Mutational analysis of a minibinder against a bacterial Mop domain protein

The target was a bacterial Mop domain-containing protein, with the sequence: MATVRTRLTGGQDVTAAITREAVGELGIAEGSRVRVLIKATEVSLAIGPLHGISIRNQLAGEVVGVSTGGAMATVKIKIGGGELTAAITRESVDELALAVGAAVVALVKSTEVSLATA

Its binding site consisted mainly of β-strands and adjoining loops. The starting binder had 65 residues: SNENEADALAELAQQQLIKEEFGGNVDAFFEYLKEEYPDIEFIKIGNDVYVVLPDPYVEEVEDDQ

Here is the predicted structure of the unmutated complex.
Amino acid sequence: MATVRTRLTGGQDVTAAITREAVGELGIAEGSRVRVLIKATEVSLAIGPLHGISIRNQLAGEVVGVSTGGAMATVKIKIGGGELTAAITRESVDELALAVGAAVVALVKSTEVSLATA
Amino acid sequence: SNENEADALAELAQQQLIKEEFGGNVDAFFEYLKEEYPDIEFIKIGNDVYVVLPDPYVEEVEDDQ
């Protein structure tokens, strides 16, 4: 197992936990350019202080879009070097006061971050 | 009131969202995301859709962690 820490353009880090075989196959070393892949809408969101959470990637961000459908909504989050999407119920949008400009923390487990060659 | 201490964790598994809102049609989900969020790069690999974050570089590699 290897931990690969990547630096986004905005200065935030995203950490991936991948096999050593994958590191070798992708030719990953310090200074390598990579693509960081995160499943769309599988980003967890939190509001308020975070304590005692083992999730490795805690990415401070801002809500920049909310798209409501039937019972569901998707949320666009701007972080320091890209954007992510999350999915929640429409009811949760109201309960959490998620609107454009809201401060959130995007949560992504390091084992759920994938890397590809540039 | 003291609602400023509420923690919220909201997530739907991608396949549950596709099943319930898109009739199990991953292509419809992919097209929805591209239309709704045209500034985000999405790619489809098998039955999963991913966001691609632009221009990261590897800062550190730690084995045995």

All structures and effects on binding described here were computed predictions, not measurements.

Initially, binder strand 2 paired with the target backbone at Val36, Ile38 and Ala40, and strand 3 ran along the target's N-terminal strand. The binder's helices lay near target Thr41, Met72 and Thr74. Each design was made from and compared with the reference, the best design so far, and its mutations were discarded unless stated otherwise.

1. Leu12Val, Tyr37Arg and Glu62Asn appeared highly detrimental to predicted binding. In the reference, Leu12 touched target Met72, Glu62 paired with the backbone of target Thr3, and the loop residue Tyr37 hydrogen-bonded to target Thr74 while resting against Lys76 and Thr85. An arginine there might be repelled by that lysine, but the variant could not be placed reliably on the target, leaving the cause uncertain.

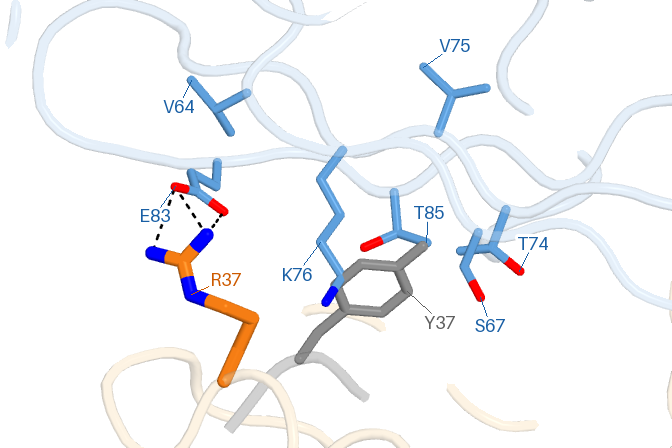
Tyr37Arg near target Thr74, Lys76 and Thr85, with the old side chain in gray, the new in orange and target residues in blue. These views use one predicted model apiece and draw its polar contacts as dashes; the text goes by what most predictions agree on, which may be fewer bonds.

2. The modelled interface after Glu21Asn, Asp39Asn and Gln65Glu was much less stable. Position 21 in helix 1 still met target Met72, and the terminal Glu65 only grazed target Arg20. Neutralizing the loop residue Asp39 removed a salt bridge to target Lys76, a possible contributor, although the contacts hardly explained so large a decline.

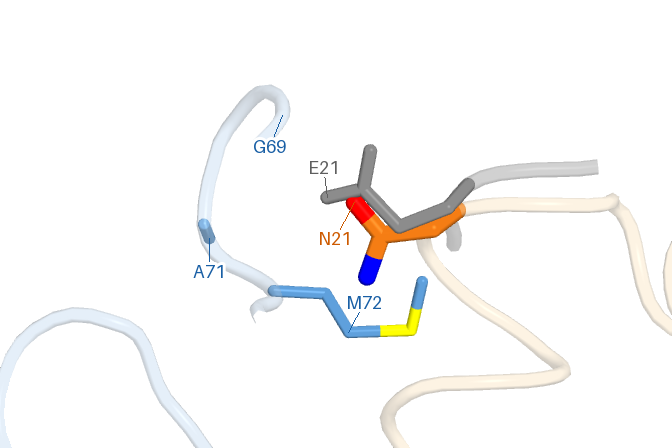
Glu21Asn beside target Gly69, Ala71 and Met72.

3. Predicted binding by the Leu9Phe, Ala10Val and Tyr50Phe variant trailed that of the reference. In helix 1, Phe9 and Val10 replaced marginal contacts with packing against target Leu107 and Ile88, respectively. In strand 2, Phe50 retained the tyrosine's contacts with target Leu37, Ile38 and Lys39. The missing hydroxyl or the bulkier helix may have mattered, but the contacts showed no clear cause.

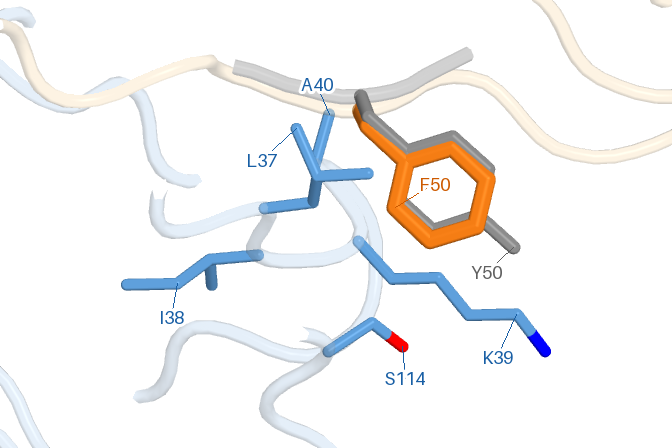
Tyr50Phe with target Leu37, Ile38 and Lys39.

4. Leu12Glu, Leu17Trp and Glu60His appeared detrimental to computed binding. In helix 1, Glu12 lost the leucine's contacts with target Met72 and Ala87, while Trp17 exchanged target Thr41 for Ala87. In strand 3, His60 gained a hydrogen bond to target Glu30 but gave up a salt bridge to Arg5. Either charging a hydrophobic contact or breaking this ion pair could have been costly.

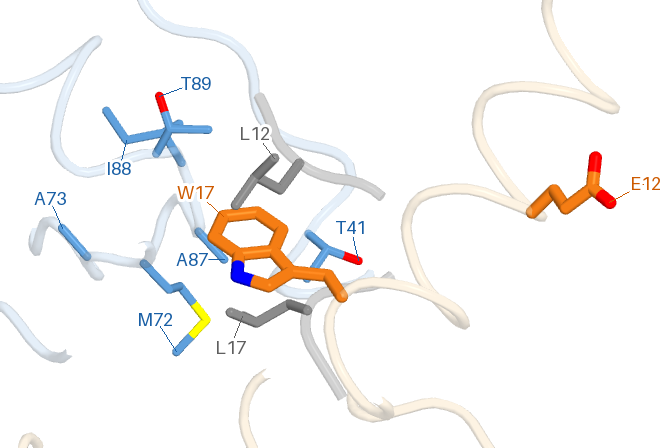
Leu17Trp and Leu12Glu near target Thr41, Met72 and Ala87.

5. After Ala6Ser, Ala13Leu and Glu60Ile, the interface was predicted to be less stable. The two helix 1 positions had little contact with the target before or after. Ile60 preserved backbone pairing and packing with target Arg5 but could not form the salt bridge, again suggesting that the negative charge was useful.

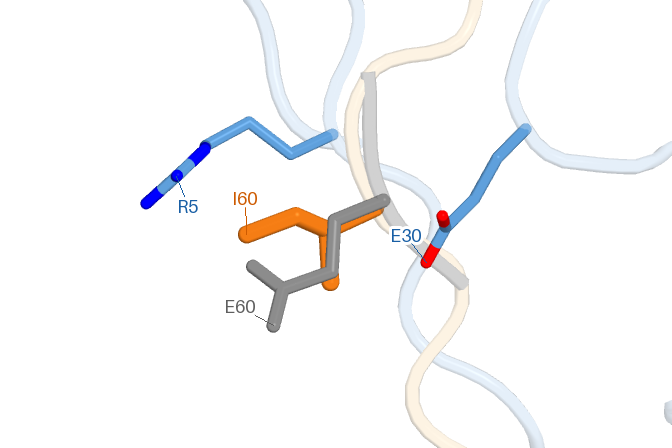
Glu60Ile with target Arg5 and Glu30.

6. Computed binding by the Ala8Ile, Tyr50His and Leu53Val variant fell far behind that of the reference. Leu53 in strand 2 had reached a hydrophobic cluster of target Leu8, Val36 and Leu84, whereas the shorter valine reached only Val36, probably leaving the site underfilled. His50 kept the tyrosine's partners with a smaller, more polar ring, and Ile8 in helix 1 made no lasting contact.

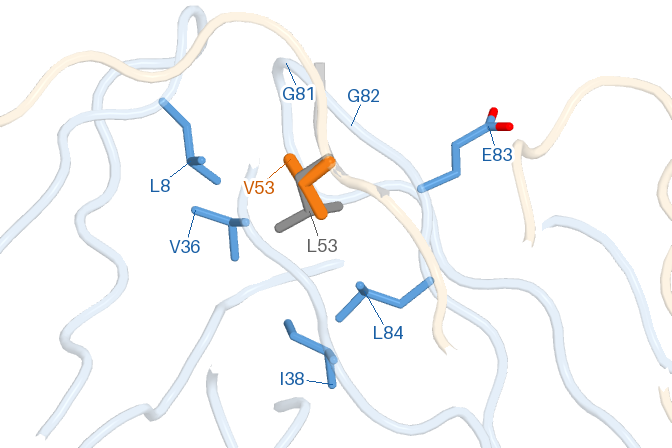
Leu53Val among target Leu8, Val36 and Leu84.

7. Leu53Ile, Asp55His and Val61Ile appeared inconsequential for predicted binding. Ile53 held target Val36 and Leu84 but lost Leu8, while Ile61 in strand 3 added target Ile28 to its contacts with Val4 and Ala29. Loop position 55 remained peripheral. Small gains and losses may have cancelled.

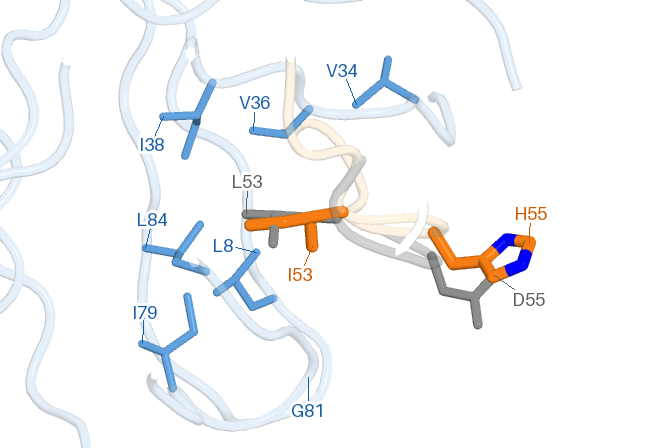
Leu53Ile and Asp55His with target Leu8, Val34, Val36 and Leu84.

8. The modelled interface after Ile18Val, Pro56Ala and Val61Ile was more stable, and this design became the reference. Ala56 in strand 3 packed less extensively than proline but kept its backbone hydrogen bond to target Val34. Ile61 again reached target Ile28, and Val18 in helix 1 came into light contact. Elsewhere, binder Asp55 gained a salt bridge to target Arg33, and binder Gln15 a hydrogen bond to target Glu42. Removing proline may have relaxed the strand, although no mutation was tested alone.

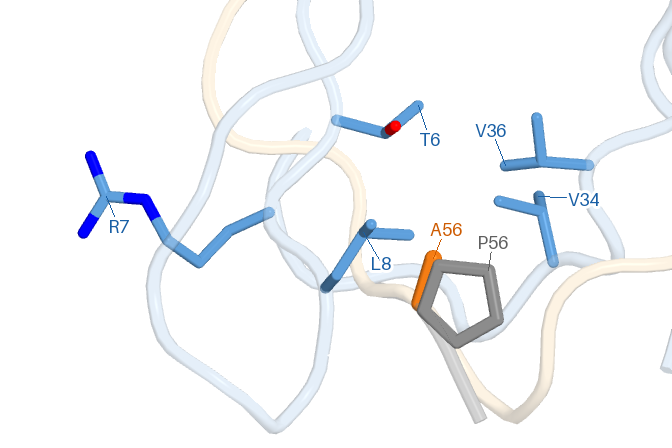
Pro56Ala beside target Leu8, Val34 and Val36.

9. Predicted binding by the Glu36Lys, Val51Ile and Ile61Val variant resembled that of the reference. Lys36 in helix 2 lost a hydrogen bond to target Ser67, and Val61 no longer reached target Ile28. The larger Ile51 in strand 2 added packing against target Thr85, so the losses were perhaps minor or compensated.

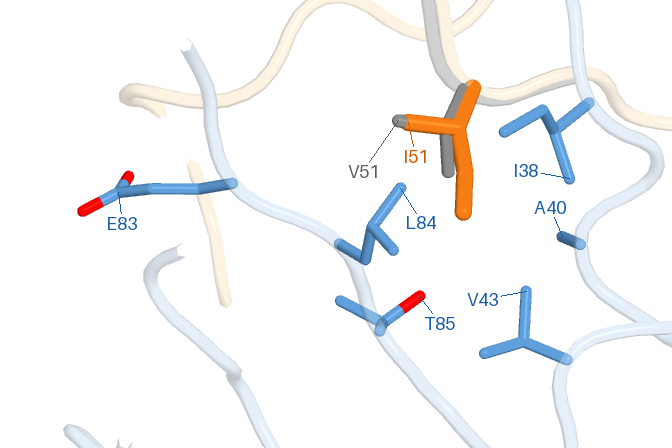
Val51Ile with target Ile38, Ala40, Leu84 and Thr85.

10. Phe42Met, Val58Leu and Glu59Asp appeared detrimental to modelled binding. Met42 in strand 1 retained little of the aromatic ring's contact with target Thr85. In strand 3, Leu58 traded target Val34 for Ile28, while Asp59 formed salt bridges to target Arg5 and Arg7 but approached the like-charged target Asp13. Leucine and aspartate also favor strands less than the residues they replaced, which may have offset the new ion pairs.

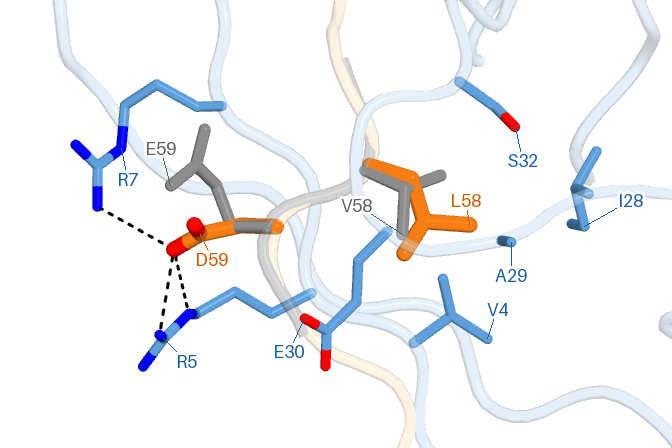
Val58Leu and Glu59Asp near target Val4, Arg5, Arg7 and Ile28.

11. The interface after Gln14Glu, Leu53Tyr and Gln65Leu was expected to be less stable. Glu14 in helix 1 lost hydrogen bonds to the backbone of target Val43 and Ala87, plausibly because a carboxylate cannot donate them. Tyr53 added contacts with target Ile38 and Glu83, yet binder Val51 lost its packing against target Ala40, so the ring may have crowded the site. Position 65 stayed marginal.

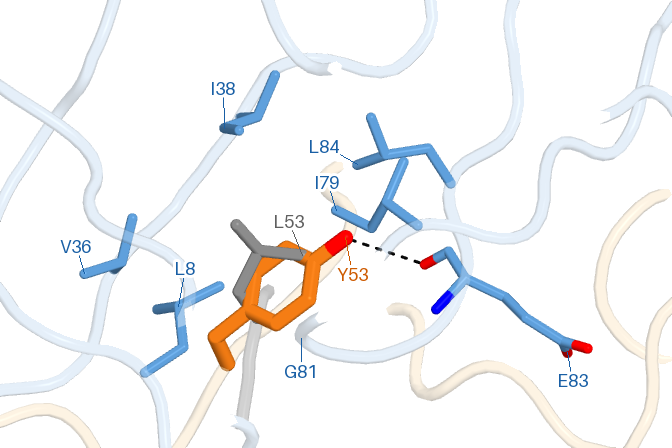
Leu53Tyr among target Leu8, Val36, Ile38, Glu83 and Leu84.

12. Computed binding by the Glu41Ala, Val49Ala and Asp55Glu variant trailed that of the reference. The loop positions 41 and 55 lost their respective salt bridges to target Arg35 and Arg33, even though Glu55 kept its charge. Ala49 in strand 2 still paired with target Ala40, but binder Phe29 and Val51 no longer packed there. Both electrostatics and looser packing could have contributed.

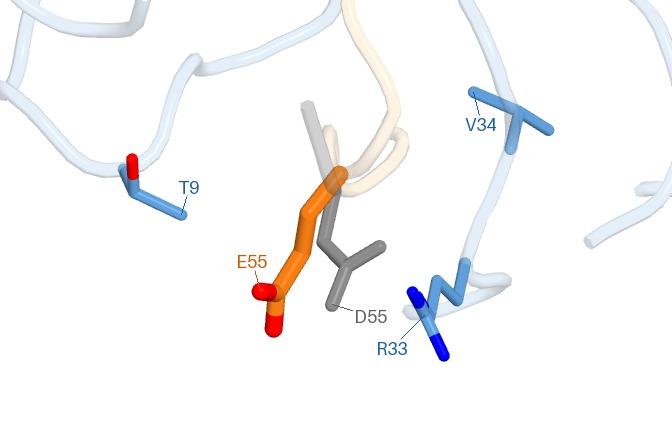
Asp55Glu beside target Thr9, Arg33 and Val34.

13. Leu17Ala, Glu36Lys and Leu53Ile appeared beneficial to predicted binding, and all were carried into the new reference. Ala17 kept target Met72 and Thr89 while releasing Ala71 and Ile88. Lys36 touched target Ser67 without the former hydrogen bond, and Ile53 retained target Leu8, Val36 and Leu84. Binder Gln14 gained a hydrogen bond to the backbone of target Thr41. The smaller alanine may have let helix 1 settle differently, but its effect was not isolated.

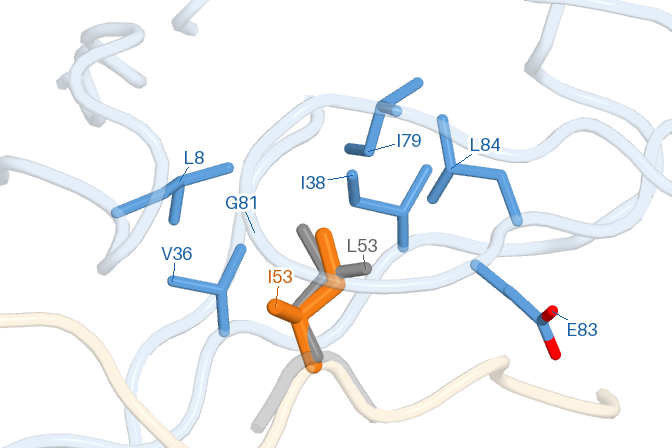
Leu53Ile among target Leu8, Val36 and Leu84.

14. The computed interface after Ile40Leu, Ile53Glu and Ile61Val was far less stable. In the reference, the loop residue Ile40 lay against target Lys76 and Glu83, and Ile61 against target Val4, Ile28 and Ala29. No dependable bound arrangement emerged for the variant. Forcing a charge into the hydrophobic cluster around binder position 53 was a likely, though unconfirmed, cause.

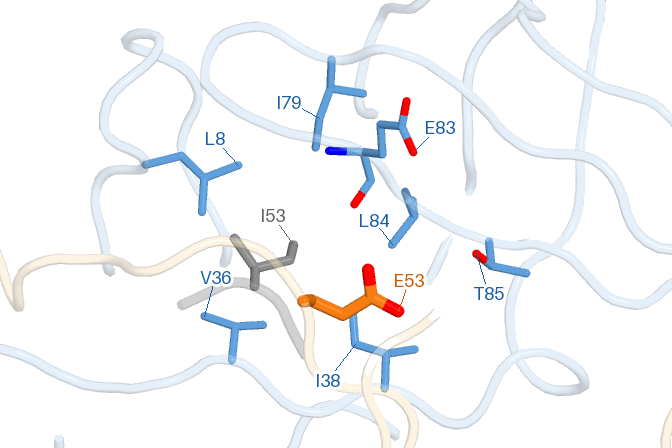
Ile53Glu with target Leu8, Val36, Ile38 and Leu84.

15. Predicted binding by the Glu3Gln, Tyr50Asp and Glu60Asn variant fell far short of that of the reference. Asp50 lost target Leu37 and only brushed Ile38 and Lys39, consistent with the need for a broad side chain there. Asn60 maintained backbone pairing with target Arg5 but lacked the salt bridge. Position 3 in helix 1 had scarcely any contact to lose.

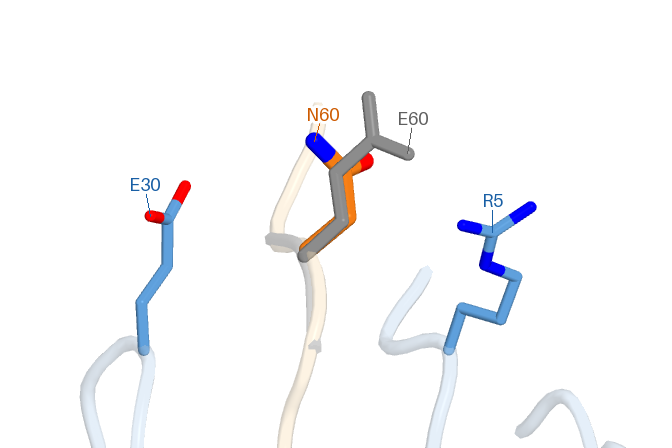
Glu60Asn with target Arg5 and Glu30.

16. Tyr37Gln, Glu41Ala and Glu59Gln appeared inconsequential for modelled binding. Gln37 lost the hydrogen bonds to target Thr74 but formed one to Thr85 and still lay against Lys76. Gln59 preserved contacts with target Arg5 and Arg7. Ala41 again lacked the salt bridge to target Arg35, suggesting that this loss alone did not explain design 12.

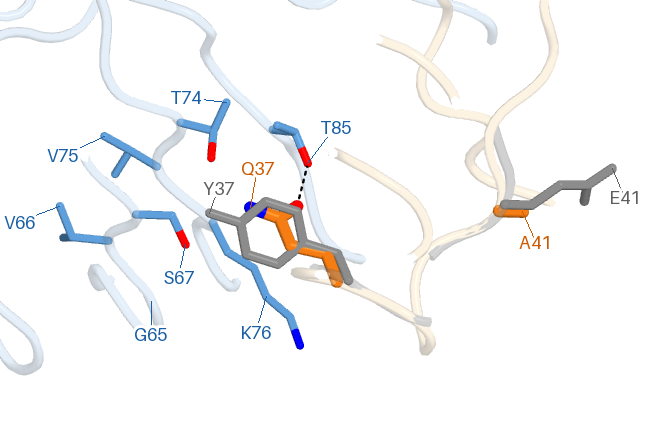
Tyr37Gln and Glu41Ala, shown with target Thr74, Lys76 and Thr85.

Design 13 was the best overall, with predicted binding surpassing that of the starting binder. It carried Leu17Ala, Ile18Val, Glu36Lys, Leu53Ile, Pro56Ala and Val61Ile, giving the sequence: SNENEADALAELAQQQAVKEEFGGNVDAFFEYLKEKYPDIEFIKIGNDVYVVIPDAYVEEIEDDQ

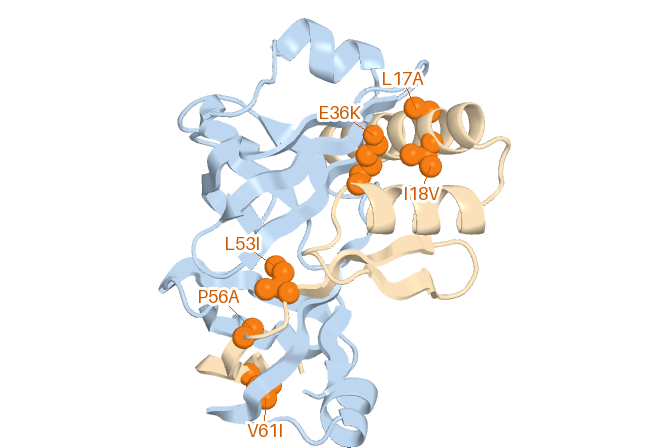
The final complex, with the target in pale blue, the binder in pale orange and side chains that differ from the start as orange spheres.

Taken together, the predictions favored a binder whose strands 2 and 3 paired with the target backbone, although preferences at single positions remained inferences from combined mutations. Binder position 53 suited leucine or isoleucine against target Leu8, Val36 and Leu84. Tyrosine was preferred at position 50, across target Leu37 to Lys39, and glutamate at position 60, opposite target Arg5. The best design also kept Gln14 for hydrogen bonds to the target backbone, Asp55 beside target Arg33, and Phe42 and Val58 for packing, with alanines at positions 17 and 56. Binder positions 36, 41 and 61 seemed more permissive, and position 37 accepted glutamine as well as tyrosine. The predictions argued against a shorter, aromatic or charged residue at position 53, against replacing Tyr50 or Glu60 and, more tentatively, against replacing Leu12 or placing arginine at position 37.